# A nanobody against an archaeal sulfur carrier, one substitution at a time

Our target, the molybdopterin synthase sulfur carrier subunit from unclassified Candidatus Bathyarchaeota: MINVTVKFFTTLREITGTRERTIEIGEETMVEEVLDKLREEYGKAFEEYVYEKDGKQLSSGLQFLVDGRNIFTISGQKTKLSQNSVLAIIPPIEGGFTA

Our starting nanobody: QVQLQESGGGLVQAGGSLRLSCAASGGTGRLFPAAWFRQAPGKAREFAAGINVLGGRTDYEDSVKGRFTISRDNAKNTMYLQMNSLKPEDTAVYYCAALYEVLDSSGEIDDFISYWGKGTQVTVSS

Here is the predicted structure of the unmutated complex.
């Protein structure tokens, strides 16, 4: 078992109620599996924000970093996690015409 | 406070070109990521082009691919949108937007904040 920290920002903090979450997972666990656990725990709001409408592809407006590296320069959702890895979910450009 | 300022808009004949600039000032973080959005009369604001610092990736809305090119000059903290082969349907207010990192006292990312420019009008006559 390994510990992984998921960091949330902006809207995801509202959806999850926290700035970060440390979870215990099996060795060889991939980003996809971590996101699936979070989707199950936080429900439809998390799913609609993090995934495209197909429920499979990650939203193109977000960036997913494992230890500071964009997962799409590694193995995408199949990127493996290590002990004390940090998965940061970087928010999209949000808002507009705010005075 | 971070300010984004667009420039380079105006009136141009169909087939012509314009180059929009988005200059950022007042921030302590870096531009990350940044994009151009546009709002045509009577329509919702839509994404046009974006650039992601971490991957160096650019993305374009389908109707502008091959005609628009986004770029950035990190030394000037400025983003550009080169618009070629302009069509009347490109007429819109163009907004630049950027996501800025907020750092804590130890220099780690603590938050992200989005900033928007006021917009610049682009009008393409037939």
């Amino acid at each position: 078992m390994i510990n992984v920290t998921v960091k949330f920002f902006t809207t995801l903090r509202e959806i999850t109620g926290t700035r970060e979450r440390t979870i215990e997972i099996g060795e060889e666990t991939m980003v996809e599996e971590v996101l699936d656990k979070l989707r199950e725990e936080y429900g439809k709001a998390f799913e609609e924000y993090v995934y495209e409408k197909d429920g499979k592809q990650l939203s193109s407006g977000l960036q997913f970093l494992v230890d500071g590296r964009n997962i799409f320069t590694i193995s995408g959702q199949k990127t493996k996690l290590s002990q004390n890895s940090v998965l940061a979910i970087i928010p999209p450009i949000e808002g507009g015409f705010t005075a | 406070q971070v300010q984004l300022q667009e420039s380079g808009g105006g009136l141009v004949q169909a087939g012509g070109s314009l180059r929009l600039s988005c200059a950022a000032s007042g921030g302590t973080g870096r531009l990350f990521p940044a994009a151009w959005f546009r709002q045509a009369p009577g329509k919702a604001r839509e994404f046009a082009a974006g650039i992601n610092v971490l991957g160096g990736r650019t993305d374009y809305e389908d109707s502008v691919k091959g005609r628009f090119t986004i770029s950035r000059d990190n030394a000037k903290n400025t983003m550009y949108l080169q618009m070629n082969s302009l069509k009347p349907e490109d007429t819109a207010v163009y907004y630049c937007a950027a996501l800025y990192e907020v750092l804590d006292s130890s220099g780690e990312i603590d938050d992200f904040i989005s900033y928007w420019g006021k917009g610049t009008q682009v009008t393409v006559s037939s």

Both chains are numbered sequentially, without an antibody scheme. The target offers a hydrophobic patch of F9, L65, I90, P91 and I93, flanked by R13 and R19, the polar stretch around Q63, and a tail that continues through E94, G95 and G96. The binder meets it mainly through CDR3, with help from CDR1, CDR2 and the framework.

All structures here are computed, and every statement about binding is a prediction drawn from them, with nothing measured. Each trial alters the best design so far, which we call the reference.

## Trial 1: S114H

We begin in CDR3, where the binder's S114 rests against target I93 and E94 and hydrogen-bonds to the E94 backbone. The S114H variant is predicted to be a far weaker binder than the reference. It yields no reliable pose, so we can only infer that a histidine ring is too bulky this close to the tail. We keep serine.

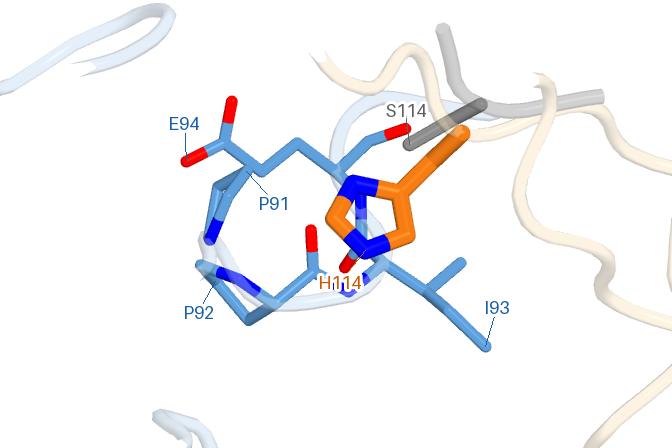
S114H laid onto the earlier pose, with the old side chain gray, the new one orange, and target P91 to E94 blue. Throughout, dashed lines are the polar contacts of just the one model drawn; the discussion ignores those that don't recur across predictions.

## Trial 2: P33A

P33, in the binder's CDR1, only grazes target Q63 and I93. The binder bearing P33A is predicted to stick far better than the reference, and it becomes the new reference.

Alanine merely brushes I93, while binder L54 leaves target L65 and binder W116 loses its hydrogen bond to target G95. These contacts don't explain the gain. Perhaps removing proline's rigid ring lets the loop settle more comfortably.

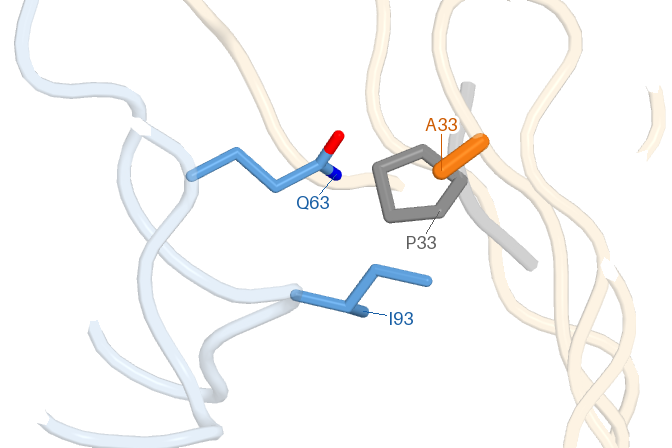
P33A beside target Q63 and I93.

## Trial 3: N52K

In CDR2, the binder's N52 hydrogen-bonds to target Q63. We make N52K, and what follows in the prediction is stronger binding. Lysine is carried forward.

It lies along target G61 and Q63 and hydrogen-bonds to the S60 backbone. Nearby, binder F32 trades its packing on target I90 for a backbone hydrogen bond to Q63, binder A33 settles against I93, and binder L54 regains L65. A long, flexible chain with a donor at its tip seems to suit this stretch of exposed backbone.

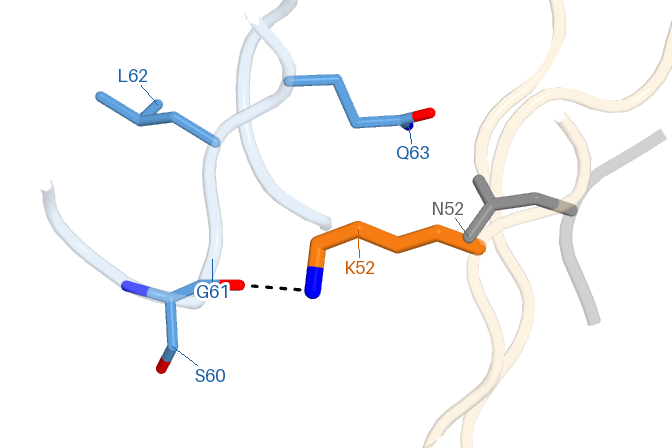
N52K beside target S60, G61, L62 and Q63.

## Trial 4: K52F

Next, K52F puts a ring in place of the binder lysine that reaches target S60, G61 and Q63. The predicted call is a large loss of binding.

Phenylalanine touches only Q63. Binder F32 returns to target I90, and the three neighboring contacts that arrived with lysine disappear. The ring cannot hydrogen-bond to S60, which is probably part of the cost. Lysine stays.

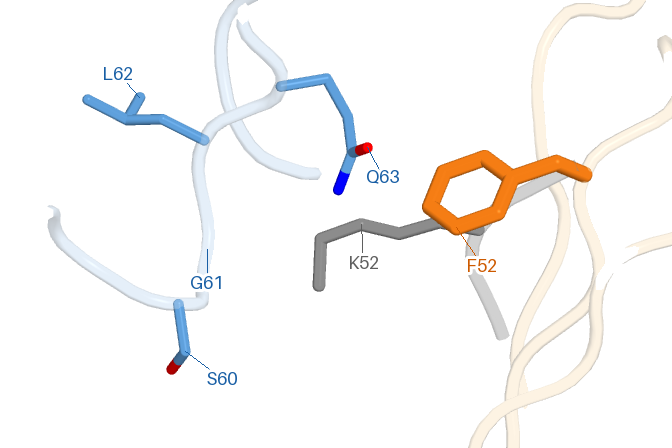
K52F beside target S60, G61, L62 and Q63.

## Trial 5: K52S

K52S swaps that same lysine, with its bond to target S60, for a small polar residue. This variant is predicted to be a weaker binder than the reference.

Serine hardly reaches Q63. Binder F32 now leans on target Q63, L65 and I90 but loses its hydrogen bond, binder A33 leaves I93, and binder L54 loses a backbone hydrogen bond to target N70. Polarity without length appears insufficient, and we keep lysine.

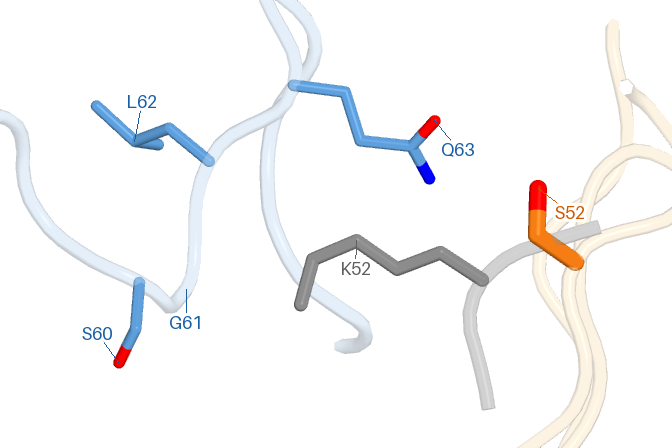
K52S beside target S60, G61, L62 and Q63.

## Trial 6: K52Y

K52Y offers a ring and a hydroxyl where the binder's lysine spans target S60 to Q63. The binder bearing it is expected to stick far worse than the reference.

Tyrosine packs against Q63 and hydrogen-bonds to it, but misses S60 and G61. The same neighboring contacts go as with phenylalanine, and extra packing by binder F32, L99 and W116 does not compensate. Where the hydrogen bond lands seems to matter, so lysine remains.

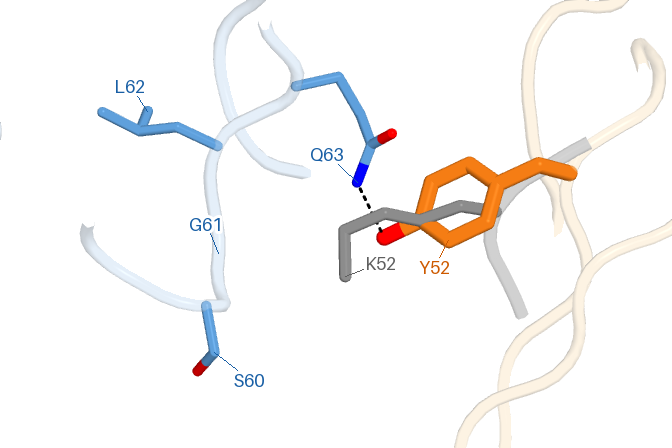
K52Y beside target S60, G61, L62 and Q63.

## Trial 7: L54A

The binder's L54, also in CDR2, lies against target L65 and hydrogen-bonds through its backbone to N70. We trim it with L54A, and the predicted result is weaker binding.

Alanine holds no lasting contact. Binder K52 and F32 lose their hydrogen bonds to the target, A33 leaves target I93, and F32 packs against Q63 and I90 instead. A sizable side chain here may help seat both loops. Leucine stays.

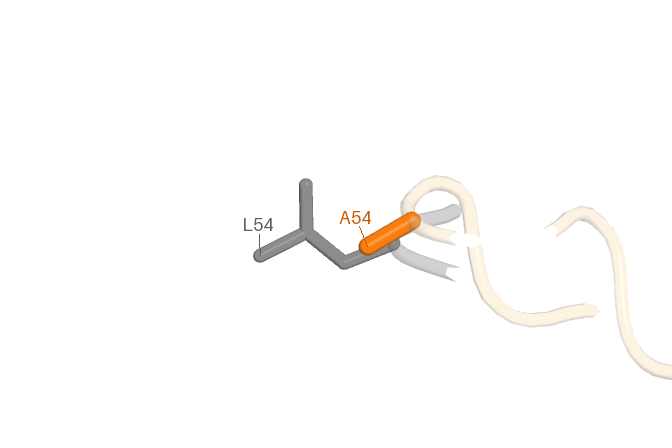
L54A, with the old binder laid onto the new pose and no target residue near enough to draw.

## Trial 8: A33V

A33V enlarges the binder alanine that sits against target I93. The prediction is reduced binding.

Valine still touches I93, but binder F32 gives up its bond to target Q63 and returns to I90. A new salt bridge from binder E108 to target K7 does not make up the difference. With both proline and valine trailing alanine, this position probably needs something small, and we keep A33.

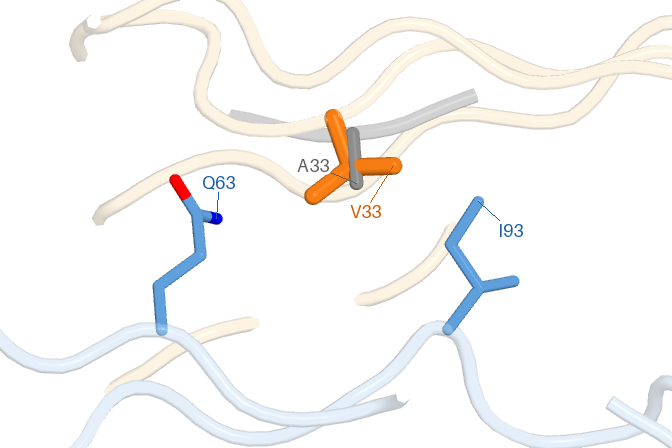
A33V beside target Q63 and I93.

## Trial 9: K52W

K52W brings the largest side chain to the binder position where lysine contacts target S60, G61 and Q63. The variant is a weaker predicted binder than the reference, so lysine stays.

Tryptophan touches only Q63, binder L54 loses its bond to target N70, and binder F32 regains I90. The penalty is milder than for the smaller rings, so bulk alone cannot explain the series. The missing reach to S60 is the common thread.

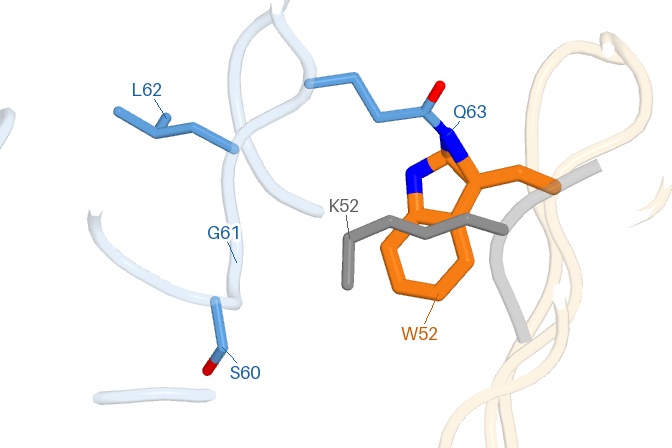
K52W beside target S60, G61, L62 and Q63.

## Trial 10: F112Y

In CDR3, the binder's F112 nestles among target F9, I90 and P91. The binder bearing F112Y, one hydroxyl larger, is predicted to stick worse than the reference.

Tyrosine keeps all three partners. Yet binder F32 and K52 lose their hydrogen bonds, A33 leaves target I93, and F32 rests on Q63 and I90. The hydroxyl may fit this nonpolar spot poorly and nudge the whole binder. We keep phenylalanine.

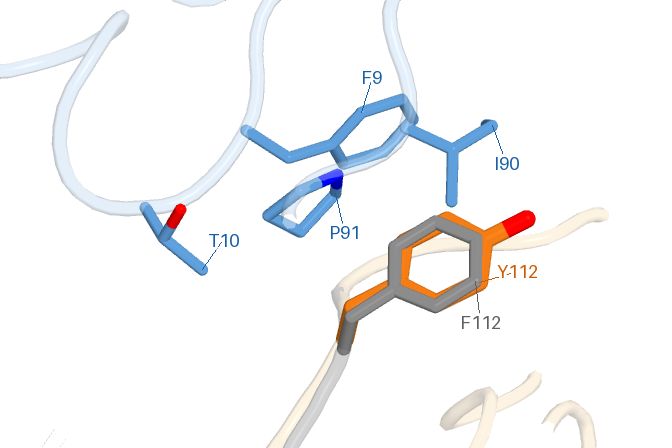
F112Y beside target F9, T10, I90 and P91.

## Trial 11: F32L

The binder's F32 holds target Q63 through a backbone hydrogen bond. We make F32L, and a large loss of binding is predicted, with no trustworthy pose.

Leucine has the same backbone, so that bond alone doesn't explain the result. The aromatic ring may support the shape of CDR1 or its fit against the target. F32 stays.

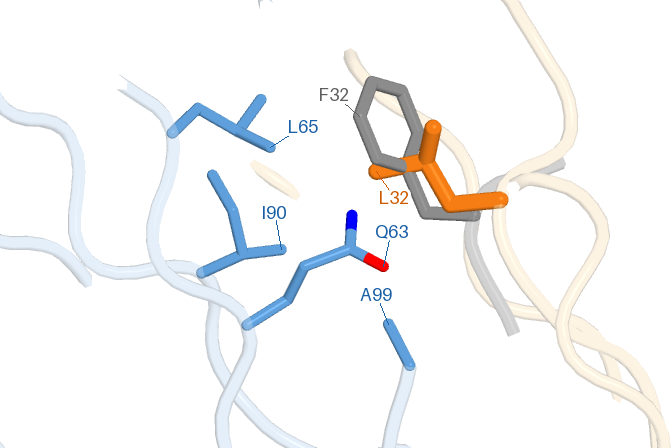
F32L beside target Q63, L65, I90 and A99.

## Trial 12: K52L

K52L tests a branched hydrocarbon in place of the binder lysine lying along target G61 and Q63 and bonded to S60. The predicted call is weaker binding.

Leucine touches Q63 alone. Binder F32 swaps its hydrogen bond for packing on target Q63 and I90, while binder A33 and L54 lose I93 and L65. Lysine's hydrophobic stem is apparently only part of its value, and we retain it.

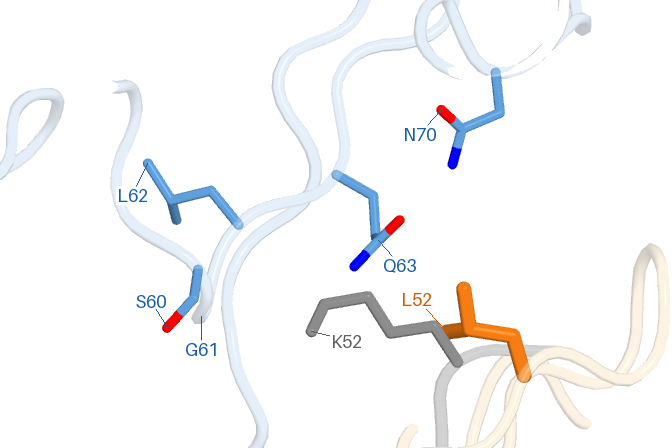
K52L beside target S60, G61, L62, Q63 and N70.

## Trial 13: I109V

The binder's I109, in CDR3, leans on target F9. The I109V variant is about the same as the reference in predicted binding.

Valine still meets F9 and nothing else shifts, which suggests that the extra carbon contributes little. With no gain, we keep isoleucine.

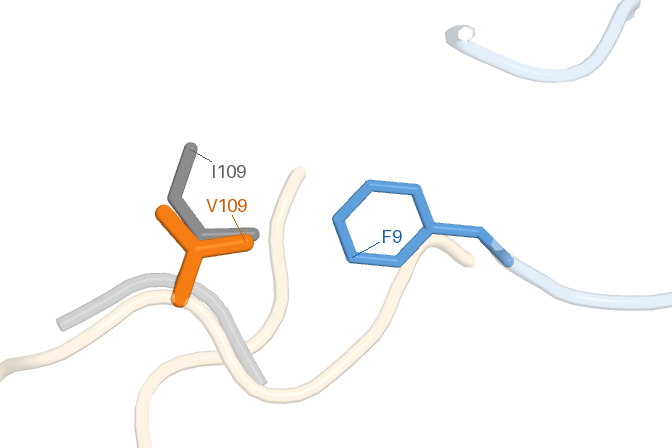
I109V beside target F9.

## Trial 14: L54Y

L54Y places an aromatic ring where the binder's leucine touches target L65 and bonds through its backbone to N70. This binder is expected to stick about as well as the reference.

Tyrosine loses the L65 contact but preserves the N70 bond and the neighboring contacts. Set beside alanine, this suggests that enough bulk to support the loop matters more than touching L65. Leucine remains.

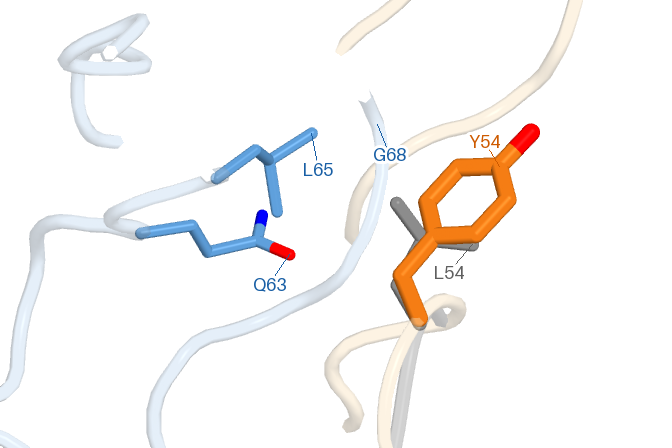
L54Y beside target Q63, L65 and G68.

## Trial 15: F112E

F112E puts a negative charge where the binder's ring meets target F9, I90 and P91. What follows is a large predicted loss of binding, and no dependable pose emerges.

The likely reason is that glutamate gives up aromatic packing and would have to shed water against a nonpolar surface. Phenylalanine stays.

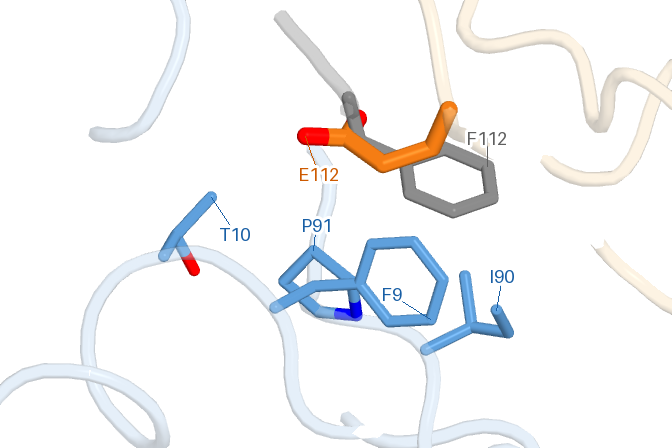
F112E beside target F9, T10, I90 and P91.

## Trial 16: F112K

F112K tries a positive charge in place of the same binder ring, among target F9, I90 and P91. The prediction is far weaker binding, again without a reliable pose.

Both charges fare much worse than tyrosine, so this patch appears to need a nonpolar ring. We keep F112.

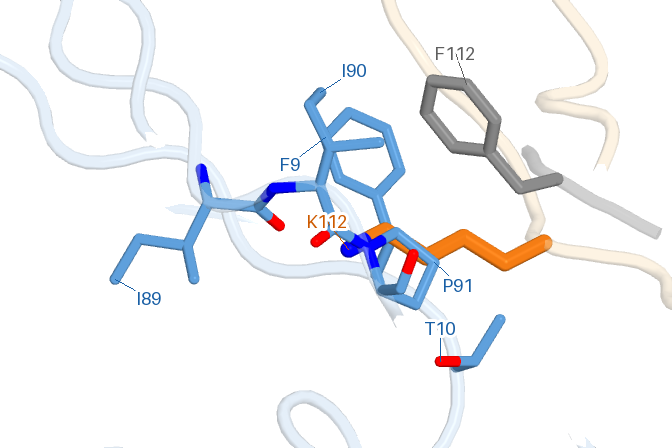
F112K laid onto the earlier pose, beside target F9, T10, I89, I90 and P91.

## Trial 17: S114A

S114A removes the hydroxyl from the binder serine that touches target I93 and hydrogen-bonds to E94. The variant is essentially no different from the reference in predicted binding.

Alanine keeps I93, and the tail contacts rearrange. Binder W116 loses its bond to target E94 and its packing on G95 and G96. In exchange, binder F37 meets I93 and E94, and binder R45 forms a salt bridge with E94. Given the histidine result, small size seems more important than the hydroxyl. Serine remains.

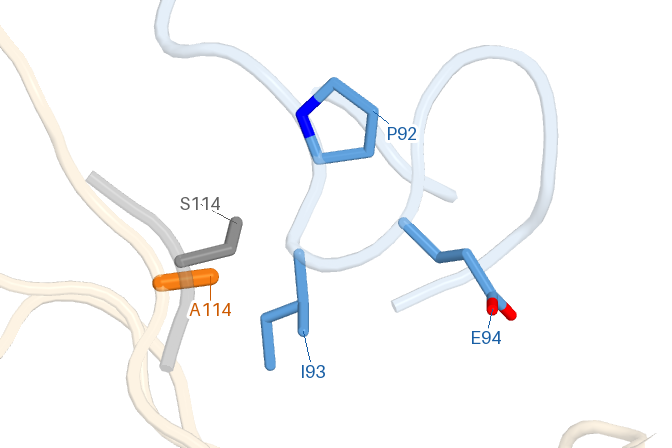
S114A beside target P92, I93 and E94.

## Trial 18: D110N

The binder's D110 makes backbone hydrogen bonds to target R13 and R19, plus a salt bridge with R19. The binder bearing D110N is predicted to stick about as well as the reference.

Asparagine keeps the backbone bonds and replaces the salt bridge with a hydrogen bond, so the charge itself seems dispensable. We keep aspartate.

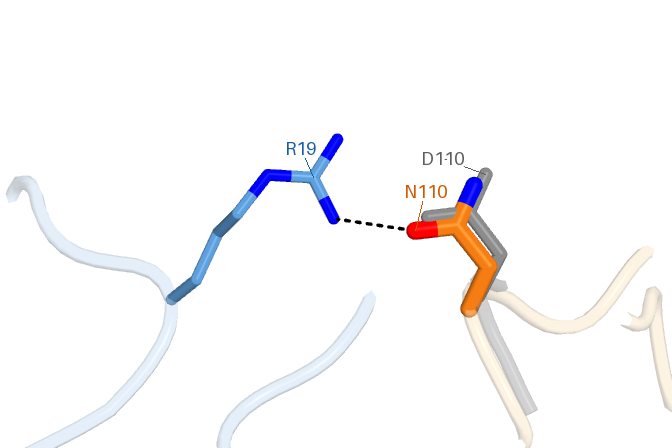
D110N beside target R19.

## What this target wants

The best design is P33A+N52K, predicted to bind far better than the start, with a confidently modelled interface.

Its sequence: QVQLQESGGGLVQAGGSLRLSCAASGGTGRLFAAAWFRQAPGKAREFAAGIKVLGGRTDYEDSVKGRFTISRDNAKNTMYLQMNSLKPEDTAVYYCAALYEVLDSSGEIDDFISYWGKGTQVTVSS

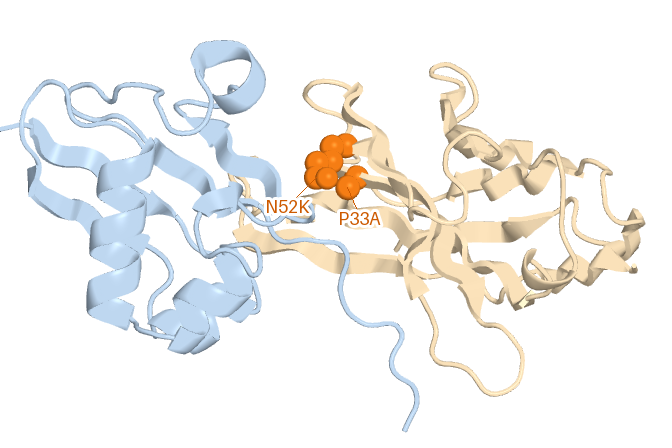
The final complex, with the target pale blue, the binder pale orange and the substituted side chains as orange spheres.

The predictions favor a hydrophobic center, with binder F112 against target F9, I90 and P91. A hydroxyl there is costly, and either charge far more so. Binder A97 and L99 extend this packing to target I93 and P91, and binder D111 pairs with target R13, though these three were never varied.

Around target Q63, the models prefer phenylalanine at binder position 32, a small alanine at 33, and lysine at 52 to reach the target's S60 backbone. Rings, leucine and serine all fall short at 52. Binder position 54 appears to need bulk, from leucine or tyrosine.

The edges look more forgiving: the binder accepts isoleucine or valine at 109, aspartate or asparagine at 110, and serine or alanine at 114. The predictions argue against crowding the target's tail at binder position 114, and against enlarging the side chain at 33.